# Editing a minibinder against a DUF4390 domain-containing protein

The binder covers a surface of strand, loops and short stretches of helix on a DUF4390 domain-containing protein from Betaproteobacteria. This surface offers exposed backbone, nonpolar side chains and charges of both signs.

Target sequence: MHRRRFLLALPFAWAAHAQNRPLPLASPVDAVHVYIVPTDDISEETAGSIARALSSESGLWIKSTLWTPVDGLEPFAGTNQYAAEDFFPIPQRLSRVLRDVSPRTYFIVLTTRDINARSRNFRFQYSYHSPMTNTSVLSVARLRYQIDGTPAPVDLVVSRVTKMLMRIVGEMRMGWKRNGDPADLMYAPIMSVEDIDRMNLSHTIRSRKEAL

Starting binder: MTLREEIKALLKREDIKSARELREEFKKVLQKHASSFSPEIKFEHGLEGFNLEELKEYIEENIDVFVKLYGKE

In silico complex, binder last:
Amino acid sequence: MHRRRFLLALPFAWAAHAQNRPLPLASPVDAVHVYIVPTDDISEETAGSIARALSSESGLWIKSTLWTPVDGLEPFAGTNQYAAEDFFPIPQRLSRVLRDVSPRTYFIVLTTRDINARSRNFRFQYSYHSPMTNTSVLSVARLRYQIDGTPAPVDLVVSRVTKMLMRIVGEMRMGWKRNGDPADLMYAPIMSVEDIDRMNLSHTIRSRKEAL
Amino acid sequence: MTLREEIKALLKREDIKSARELREEFKKVLQKHASSFSPEIKFEHGLEGFNLEELKEYIEENIDVFVKLYGKE
Repeated sequence: MHRRRFLLALPFAWAAHAQNRPLPLASPVDAVHVYIVPTDDISEETAGSIARALSSESGLWIKSTLWTPVDGLEPFAGTNQYAAEDFFPIPQRLSRVLRDVSPRTYFIVLTTRDINARSRNFRFQYSYHSPMTNTSVLSVARLRYQIDGTPAPVDLVVSRVTKMLMRIVGEMRMGWKRNGDPADLMYAPIMSVEDIDRMNLSHTIRSRKEAL
Repeated sequence: MTLREEIKALLKREDIKSARELREEFKKVLQKHASSFSPEIKFEHGLEGFNLEELKEYIEENIDVFVKLYGKE
């Protein structure tokens, strides 16, 4: 019989205690490779579980932050859709207070808000990447539904989020390249959640550039 | 044929009966023209939530974007 530990439900108390204790200082070579940043309705517990799964799958040091509020953003006029670029300041602020990061640490912001690029060339986006600032934004908004518009089961949503996050980790920190194999994690182009559901969590290296 | 020409031909096909079928055929067209599945695509997007006619209109309205993103240099 397992009981939930109350400490996992107290994010502000954990953060305060962590900041007040001597922590092992990361050397320059011991910086976190990827930080997952849970926002909106994404819990710290879920983000932490996903970060552990990504770390196991990749062999990289991947962590999640405390839950991070997203205040003051305005959606595109007349919509409930937000510019992905407006989330980019969050990793900049976090990098100034996190003790185990470096300029190479990659941040992935998770949001339940629907997103698009400011160009709005497409109707929506699952994700948006800014490699030059080591930041991606992944929206769960469209991943929560089946193709017919009905809610997806939670375990399917977590699977989709995990795959989309592992694609970012692989592409941005492991040199993985997109390909046309529908069973491969790096399959592209993704045109629906069905494409995400068909791929495995794993990637087969297909070129010498990826092995470099 | 160029990517633009293949997209226009795809949109004229009368044997495609659903948005799902159009999405699958459109992916094949894009993959055929991508030299290495460009690593320069900064985002991932989806085409679900359309009926067939809405999806045809959307692809046609945005054909320049698809050609820019997926077309060979």

All structures and outcomes here are computed predictions, not laboratory measurements. Residues numbered up to 73 are the binder's, and those above 100 are the target's. Each candidate is built on and compared with the running best, initially the starting binder, and its edits carry forward only where stated.

## p.Glu48Phe and p.Tyr70Asn

The binder's loop residue Glu48 hydrogen-bonds to target Tyr126 and Arg123, while Tyr70 in helix 3 rests on Pro189. The candidate is predicted to be strongly damaging, and no reliable binding arrangement emerges. Phenylalanine cannot keep a side-chain hydrogen bond and asparagine offers less packing surface, so either edit could be responsible.

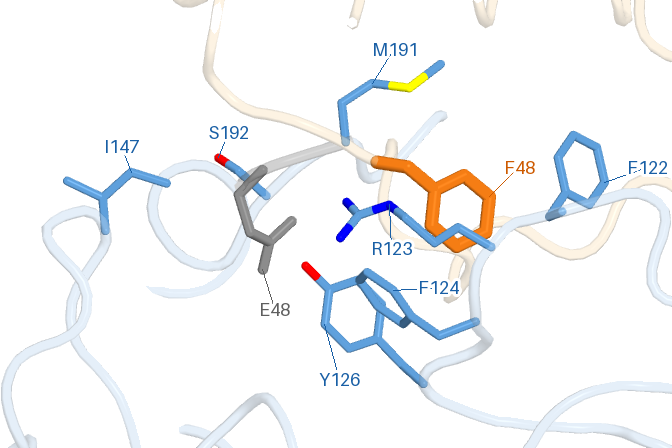
p.Glu48Phe is overlaid on the earlier pose, with the old side chain gray, the new one orange, and target residues, including Tyr126 and Ile147, blue. Each close-up shows one of several predicted models, with close polar atoms joined by dashes; the text counts only contacts that most of the models share.

## p.Lys27Arg and p.Phe43Ile

Lys27 in helix 2 lies along Tyr187, Pro189 and Met191 and pairs with Asp195. Phe43, on the binder's strand, contacts Phe122, Gln125 and Tyr128. The calculation disfavors this candidate. Arg27 keeps the salt bridge and hydrogen-bonds to Tyr187, and Ile43 retains the ring's partners, so these contacts do not explain the decline.

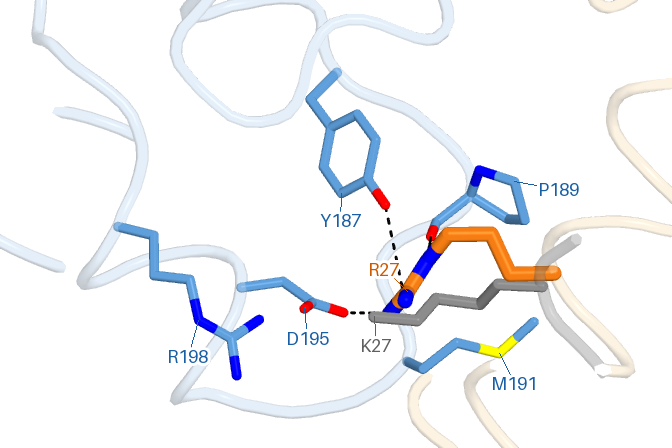
p.Lys27Arg is shown with target Tyr187, Met191 and Asp195.

## p.Phe43Lys and p.Glu44Tyr

Phe43 sits against Phe122 and Tyr128. Its neighbor Glu44 pairs backbones with Tyr126 and Ser127 and forms salt bridges to Arg167 and Arg178. The edits are strongly disfavored, and the binder cannot be placed with confidence. Putting a charge among aromatic rings while removing the arginines' acidic partner may unseat the strand.

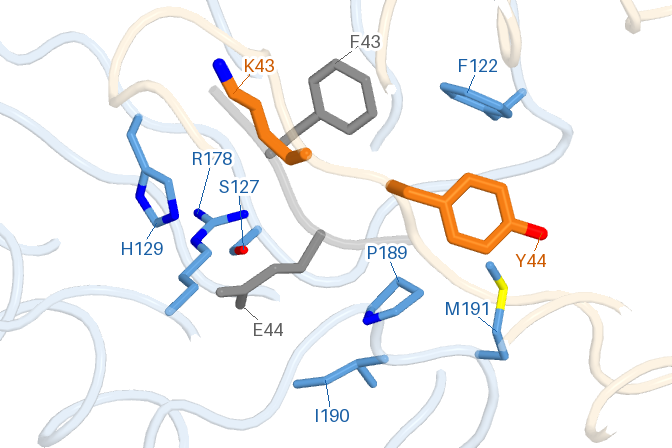
p.Phe43Lys and p.Glu44Tyr are overlaid on the earlier pose near target Phe122, Ser127 and Arg178.

## p.Lys27Trp and p.Gly46Phe

Lys27 bridges to Asp195, while loop residue Gly46 only grazes Arg123, Phe124, Tyr126 and Met191. This pair is predicted to be highly damaging and yields no trustworthy complex. Two large rings may crowd the interface, and tryptophan cannot supply the salt bridge.

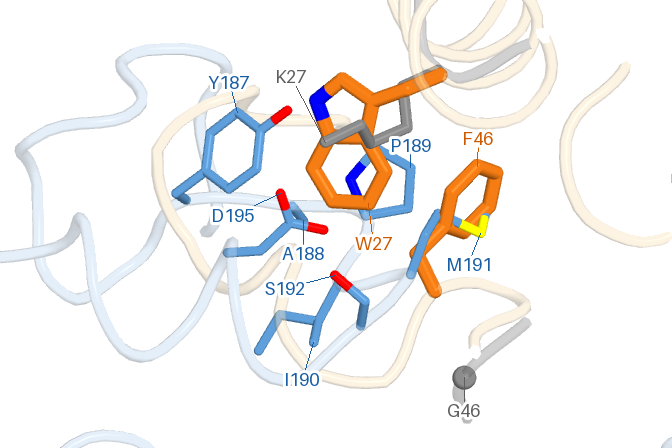
p.Lys27Trp and p.Gly46Phe are overlaid on the earlier pose beside target Tyr187, Met191 and Asp195.

## p.Arg23Tyr and p.Phe43Gln

Arg23 in helix 2 forms a salt bridge with Glu194, and Phe43 touches Phe122, Gln125 and Tyr128. The candidate is disfavored by the calculation. Tyr23 trades the charge pair for packing against Met191 and Ser192 and a hydrogen bond to the Met191 backbone. Gln43 loses Phe122, suggesting that a polar amide suits this aromatic neighbor poorly, though either edit may carry the cost.

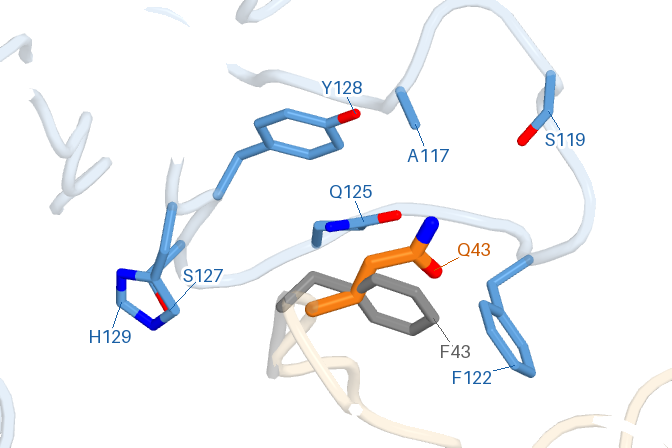
p.Phe43Gln is shown with target Phe122, Gln125 and Tyr128.

## p.Phe37Gln and p.Glu48Trp

Loop residue Phe37 leans on Arg178 and Ala188, and Glu48 hydrogen-bonds to Tyr126 beside Ile147 and Ser192. The calculation strongly disfavors the pair and finds no dependable docked arrangement. As with phenylalanine at 48, a bulky ring may fit poorly, although losing Phe37 could also matter.

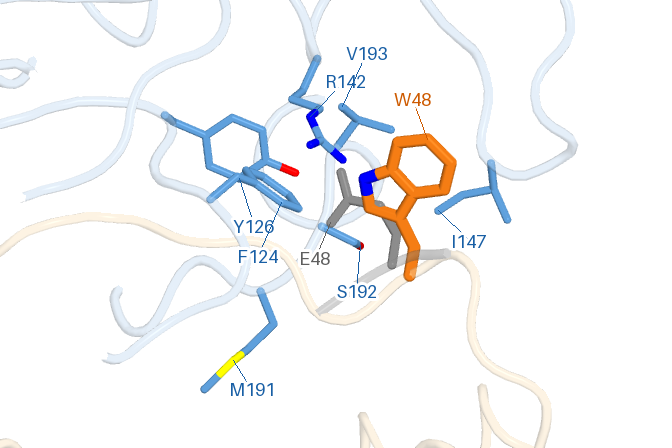
p.Glu48Trp is shown with target Phe124, Tyr126 and Ile147.

## p.Pro39Glu and p.His45Ile

Loop residue Pro39 scarcely reaches Glu171, while His45 on the strand contacts Phe122, Gln125 and Met191. The edits are predicted to be advantageous, and both enter the running best. Glu39 gains a salt bridge to Lys177, and Ile45 packs against Phe122 alone. The gain could come from the charge pair, from isoleucine's preference for strands, or from both.

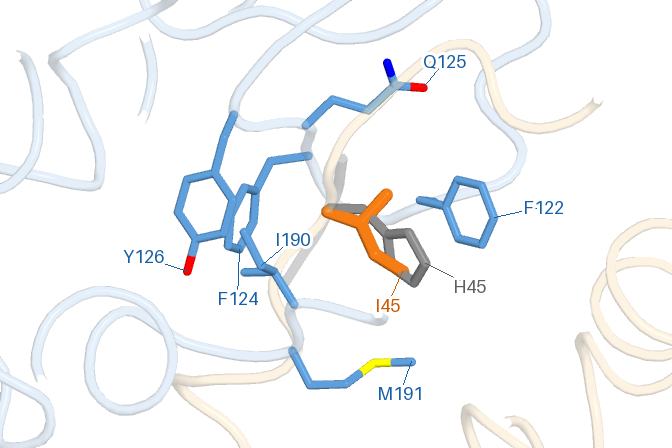
p.His45Ile is shown with target Phe122, Gln125 and Met191.

## p.Arg20Glu and p.Leu30Pro

In helix 2, Arg20 pairs with Glu194 but lies near the positive Arg198, and Leu30 touches Pro189. The candidate is predicted to be tolerated, with essentially no change, and is not carried forward. Pro30 keeps the Pro189 contact, while Glu20 faces the like charge of Glu194. Relief from Arg198 may offset the lost salt bridge.

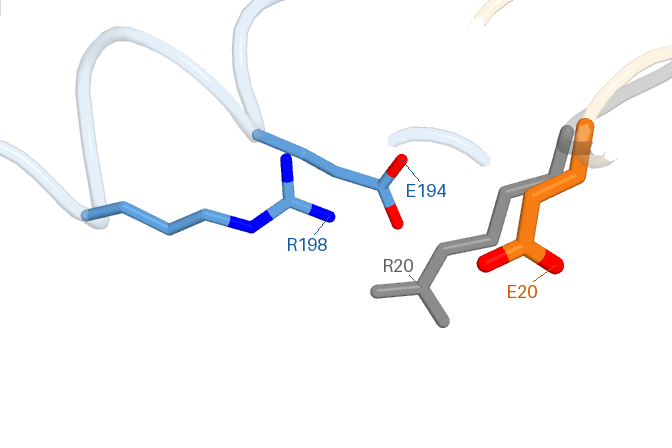
p.Arg20Glu is shown with target Glu194 and Arg198.

## p.Phe37Met and p.Tyr58Lys

Phe37 covers Arg178, Ala188 and Pro189, and Tyr58 in helix 3 lies against Phe122 and Arg123. These edits are predicted to be severely damaging. Met37 finds no lasting partner, and Lys58 only hydrogen-bonds to the Asn121 backbone. Removing two rings probably loosens separate parts of the interface.

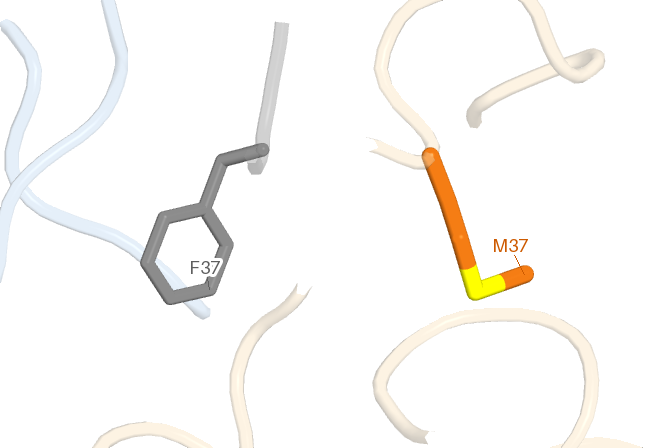
p.Phe37Met is shown with the old binder overlaid on the new pose and no target residue near enough to draw.

## p.Lys42Asn and p.Phe43Met

Lys42, just before the strand, pairs backbones with His129, and Phe43 now touches Phe122 and Gln125. The calculation favors this candidate, which becomes the running best. Asn42 keeps the backbone bond and adds packing with Tyr128 and His129, while Met43 reaches Tyr128 as well as both earlier partners. Gly46 also gains a backbone bond to Phe124, suggesting that together the edits seat the strand better.

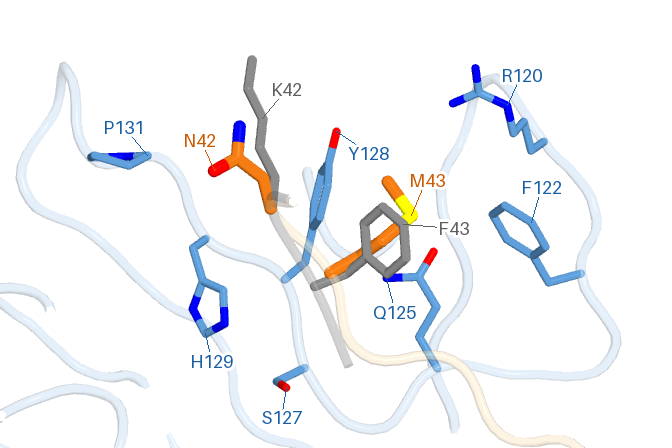
p.Lys42Asn and p.Phe43Met are shown with target Phe122, Tyr128 and His129.

## p.Asn42Tyr and p.Val65Gln

Asn42 nestles against Tyr128 and His129, and Val65 in helix 3 touches Phe122. The pair is disfavored by the calculation. Tyr42 keeps its backbone bond but shifts its packing to Pro131, while Gln65 adds a hydrogen bond to Asn121. That gain may not repay the altered fit along the strand, where Gly46 loses its bond to Phe124.

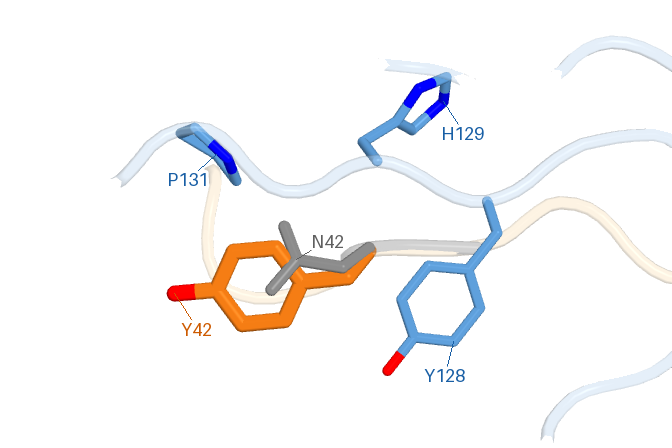
p.Asn42Tyr is shown with target Tyr128, His129 and Pro131.

## p.Ile41Val and p.Lys68Glu

Loop residue Ile41 hydrogen-bonds through its backbone to Arg178, and Lys68 in helix 3 sits near the positive Arg120. The candidate is predicted to be advantageous, so both edits join the running best. Val41 keeps the backbone bond, and Glu68 forms a salt bridge with Arg120. Turning repulsion into attraction is a plausible reason, though valine's share cannot be separated.

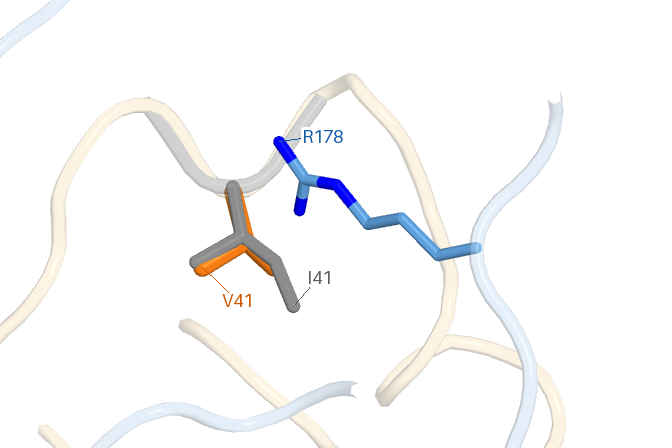
p.Ile41Val is shown with target Arg178.

## p.Glu44Gly and p.Ile45Phe

Glu44 pairs with the target's strand, hydrogen-bonds to Ser127 and His129, and bridges to Arg167. Ile45 contacts Phe122. The calculation strongly disfavors these edits. Gly44 hardly meets the target, while Phe45 extends to Pro189 and Met191 and bonds to the Ile190 backbone. The strand appears to slip from its original pairing.

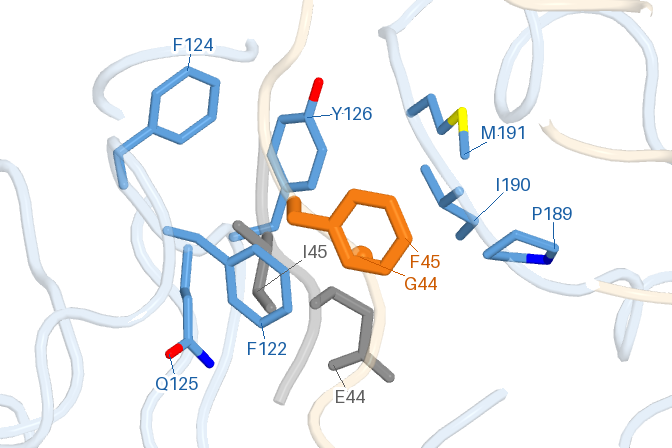
p.Glu44Gly and p.Ile45Phe are shown with target Phe122, Tyr126, Ile190 and Met191.

## p.Lys27Ser and p.Val65Phe

Lys27 stretches across Pro189 and Met191 to Asp195, and Val65 meets Arg120 and Phe122. This candidate is predicted to be damaging. Ser27 hydrogen-bonds to Tyr187 but loses Pro189 and the salt bridge, while Phe65 keeps valine's partners. Serine may be too short, although the added bulk at 65 could contribute.

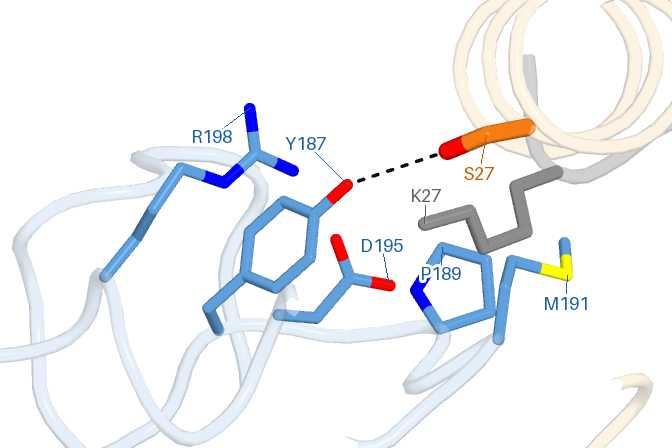
p.Lys27Ser is shown with target Tyr187, Pro189 and Asp195.

## p.Lys27Met and p.Phe37Leu

Lys27 pairs with Asp195, and Phe37 spans Arg178, Asn179, Gly180 and Ala188. The edits are heavily disfavored. Met27 preserves the packing without the charge pair, and Leu37 reaches only Arg178 and Asn179. Nonpolar character alone seems insufficient at one or both positions.

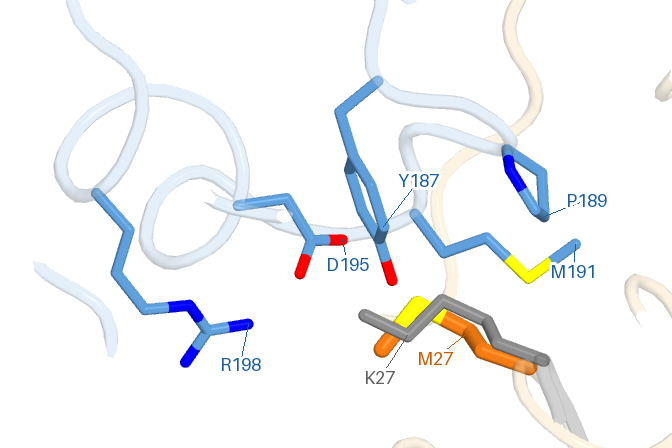
p.Lys27Met is shown with target Pro189, Met191 and Asp195.

## p.Phe37Gly and p.Phe66Met

Phe37 lies over the Arg178 loop, whereas Phe66 in helix 3 only brushes Met191. The calculation disfavors the candidate. Neither new residue holds a consistent target contact. Lost ring packing is a likely cost, but the contacts do not explain why the decline is milder than in the other candidates edited at 37.

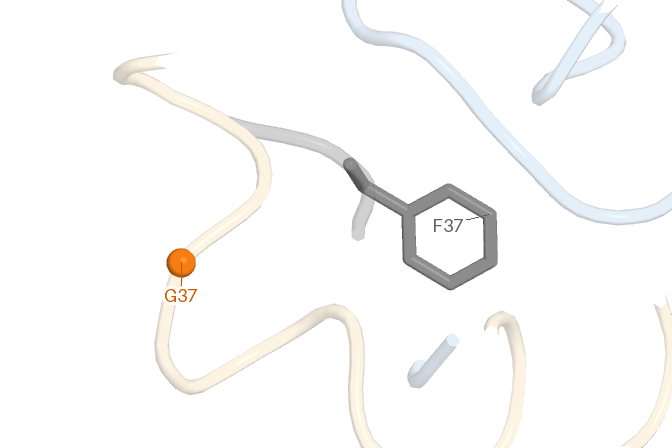
p.Phe37Gly is shown with the old binder overlaid on the new pose and no target residue within drawing range.

## p.Val41Gln and p.Ile45Phe

Val41 bonds through its backbone to Arg178, and Ile45 rests against Phe122. The pair is predicted to be highly damaging. Gln41 keeps the bond and Phe45 adds Met191, but Arg23 loses its packing with Met191 and Ser192. Both candidates containing Phe45 show this loss, hinting that the ring displaces helix 2.

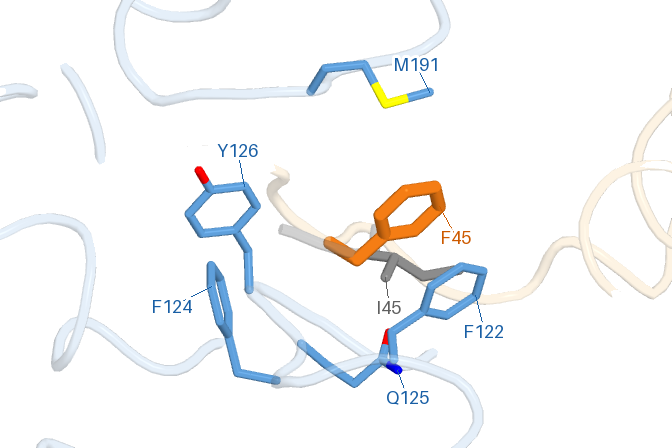
p.Ile45Phe is shown with target Phe122 and Met191.

## The resulting design

The best design overall combines p.Pro39Glu, p.Ile41Val, p.Lys42Asn, p.Phe43Met, p.His45Ile and p.Lys68Glu. The calculation strongly favors it over the start and models its interface with confidence.

Final binder: MTLREEIKALLKREDIKSARELREEFKKVLQKHASSFSEEVNMEIGLEGFNLEELKEYIEENIDVFVELYGKE

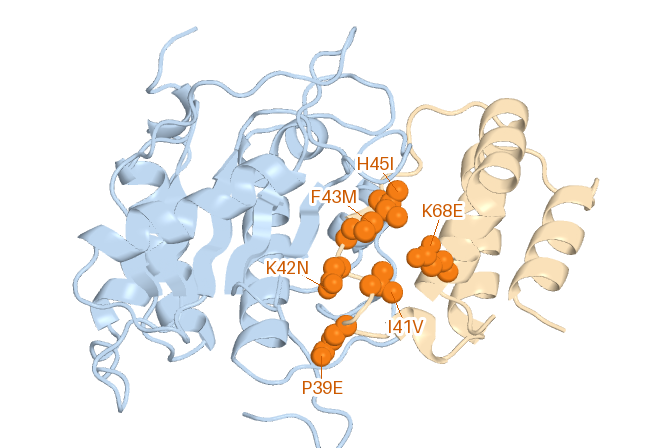
The whole final complex is shown with the target pale blue, the binder pale orange, and side chains that differ from the start as orange spheres.

## What this target wants from a binder

Because every edit comes with a partner, preferences at single positions are inferences. The predictions favor a strand paired with target Tyr126 and Ser127, with Glu44 reaching Arg167, Asn42 beside Tyr128 and His129, and the nonpolar Met43 and Ile45 against Phe122. In the flanking loops, they favor an aromatic Phe37, a small Gly46 and a hydrogen-bonding Glu48. Around this core, they favor complementary charges: Lys27 for Asp195, Arg23 for Glu194, Glu39 for Lys177 and Glu68 for Arg120. Positions 20 and 30 appear more forgiving.

The predictions argue against large rings at 45, 46 or 48, against lysine, glutamine or isoleucine at 43, and against replacing Lys27, Phe37 or Glu44.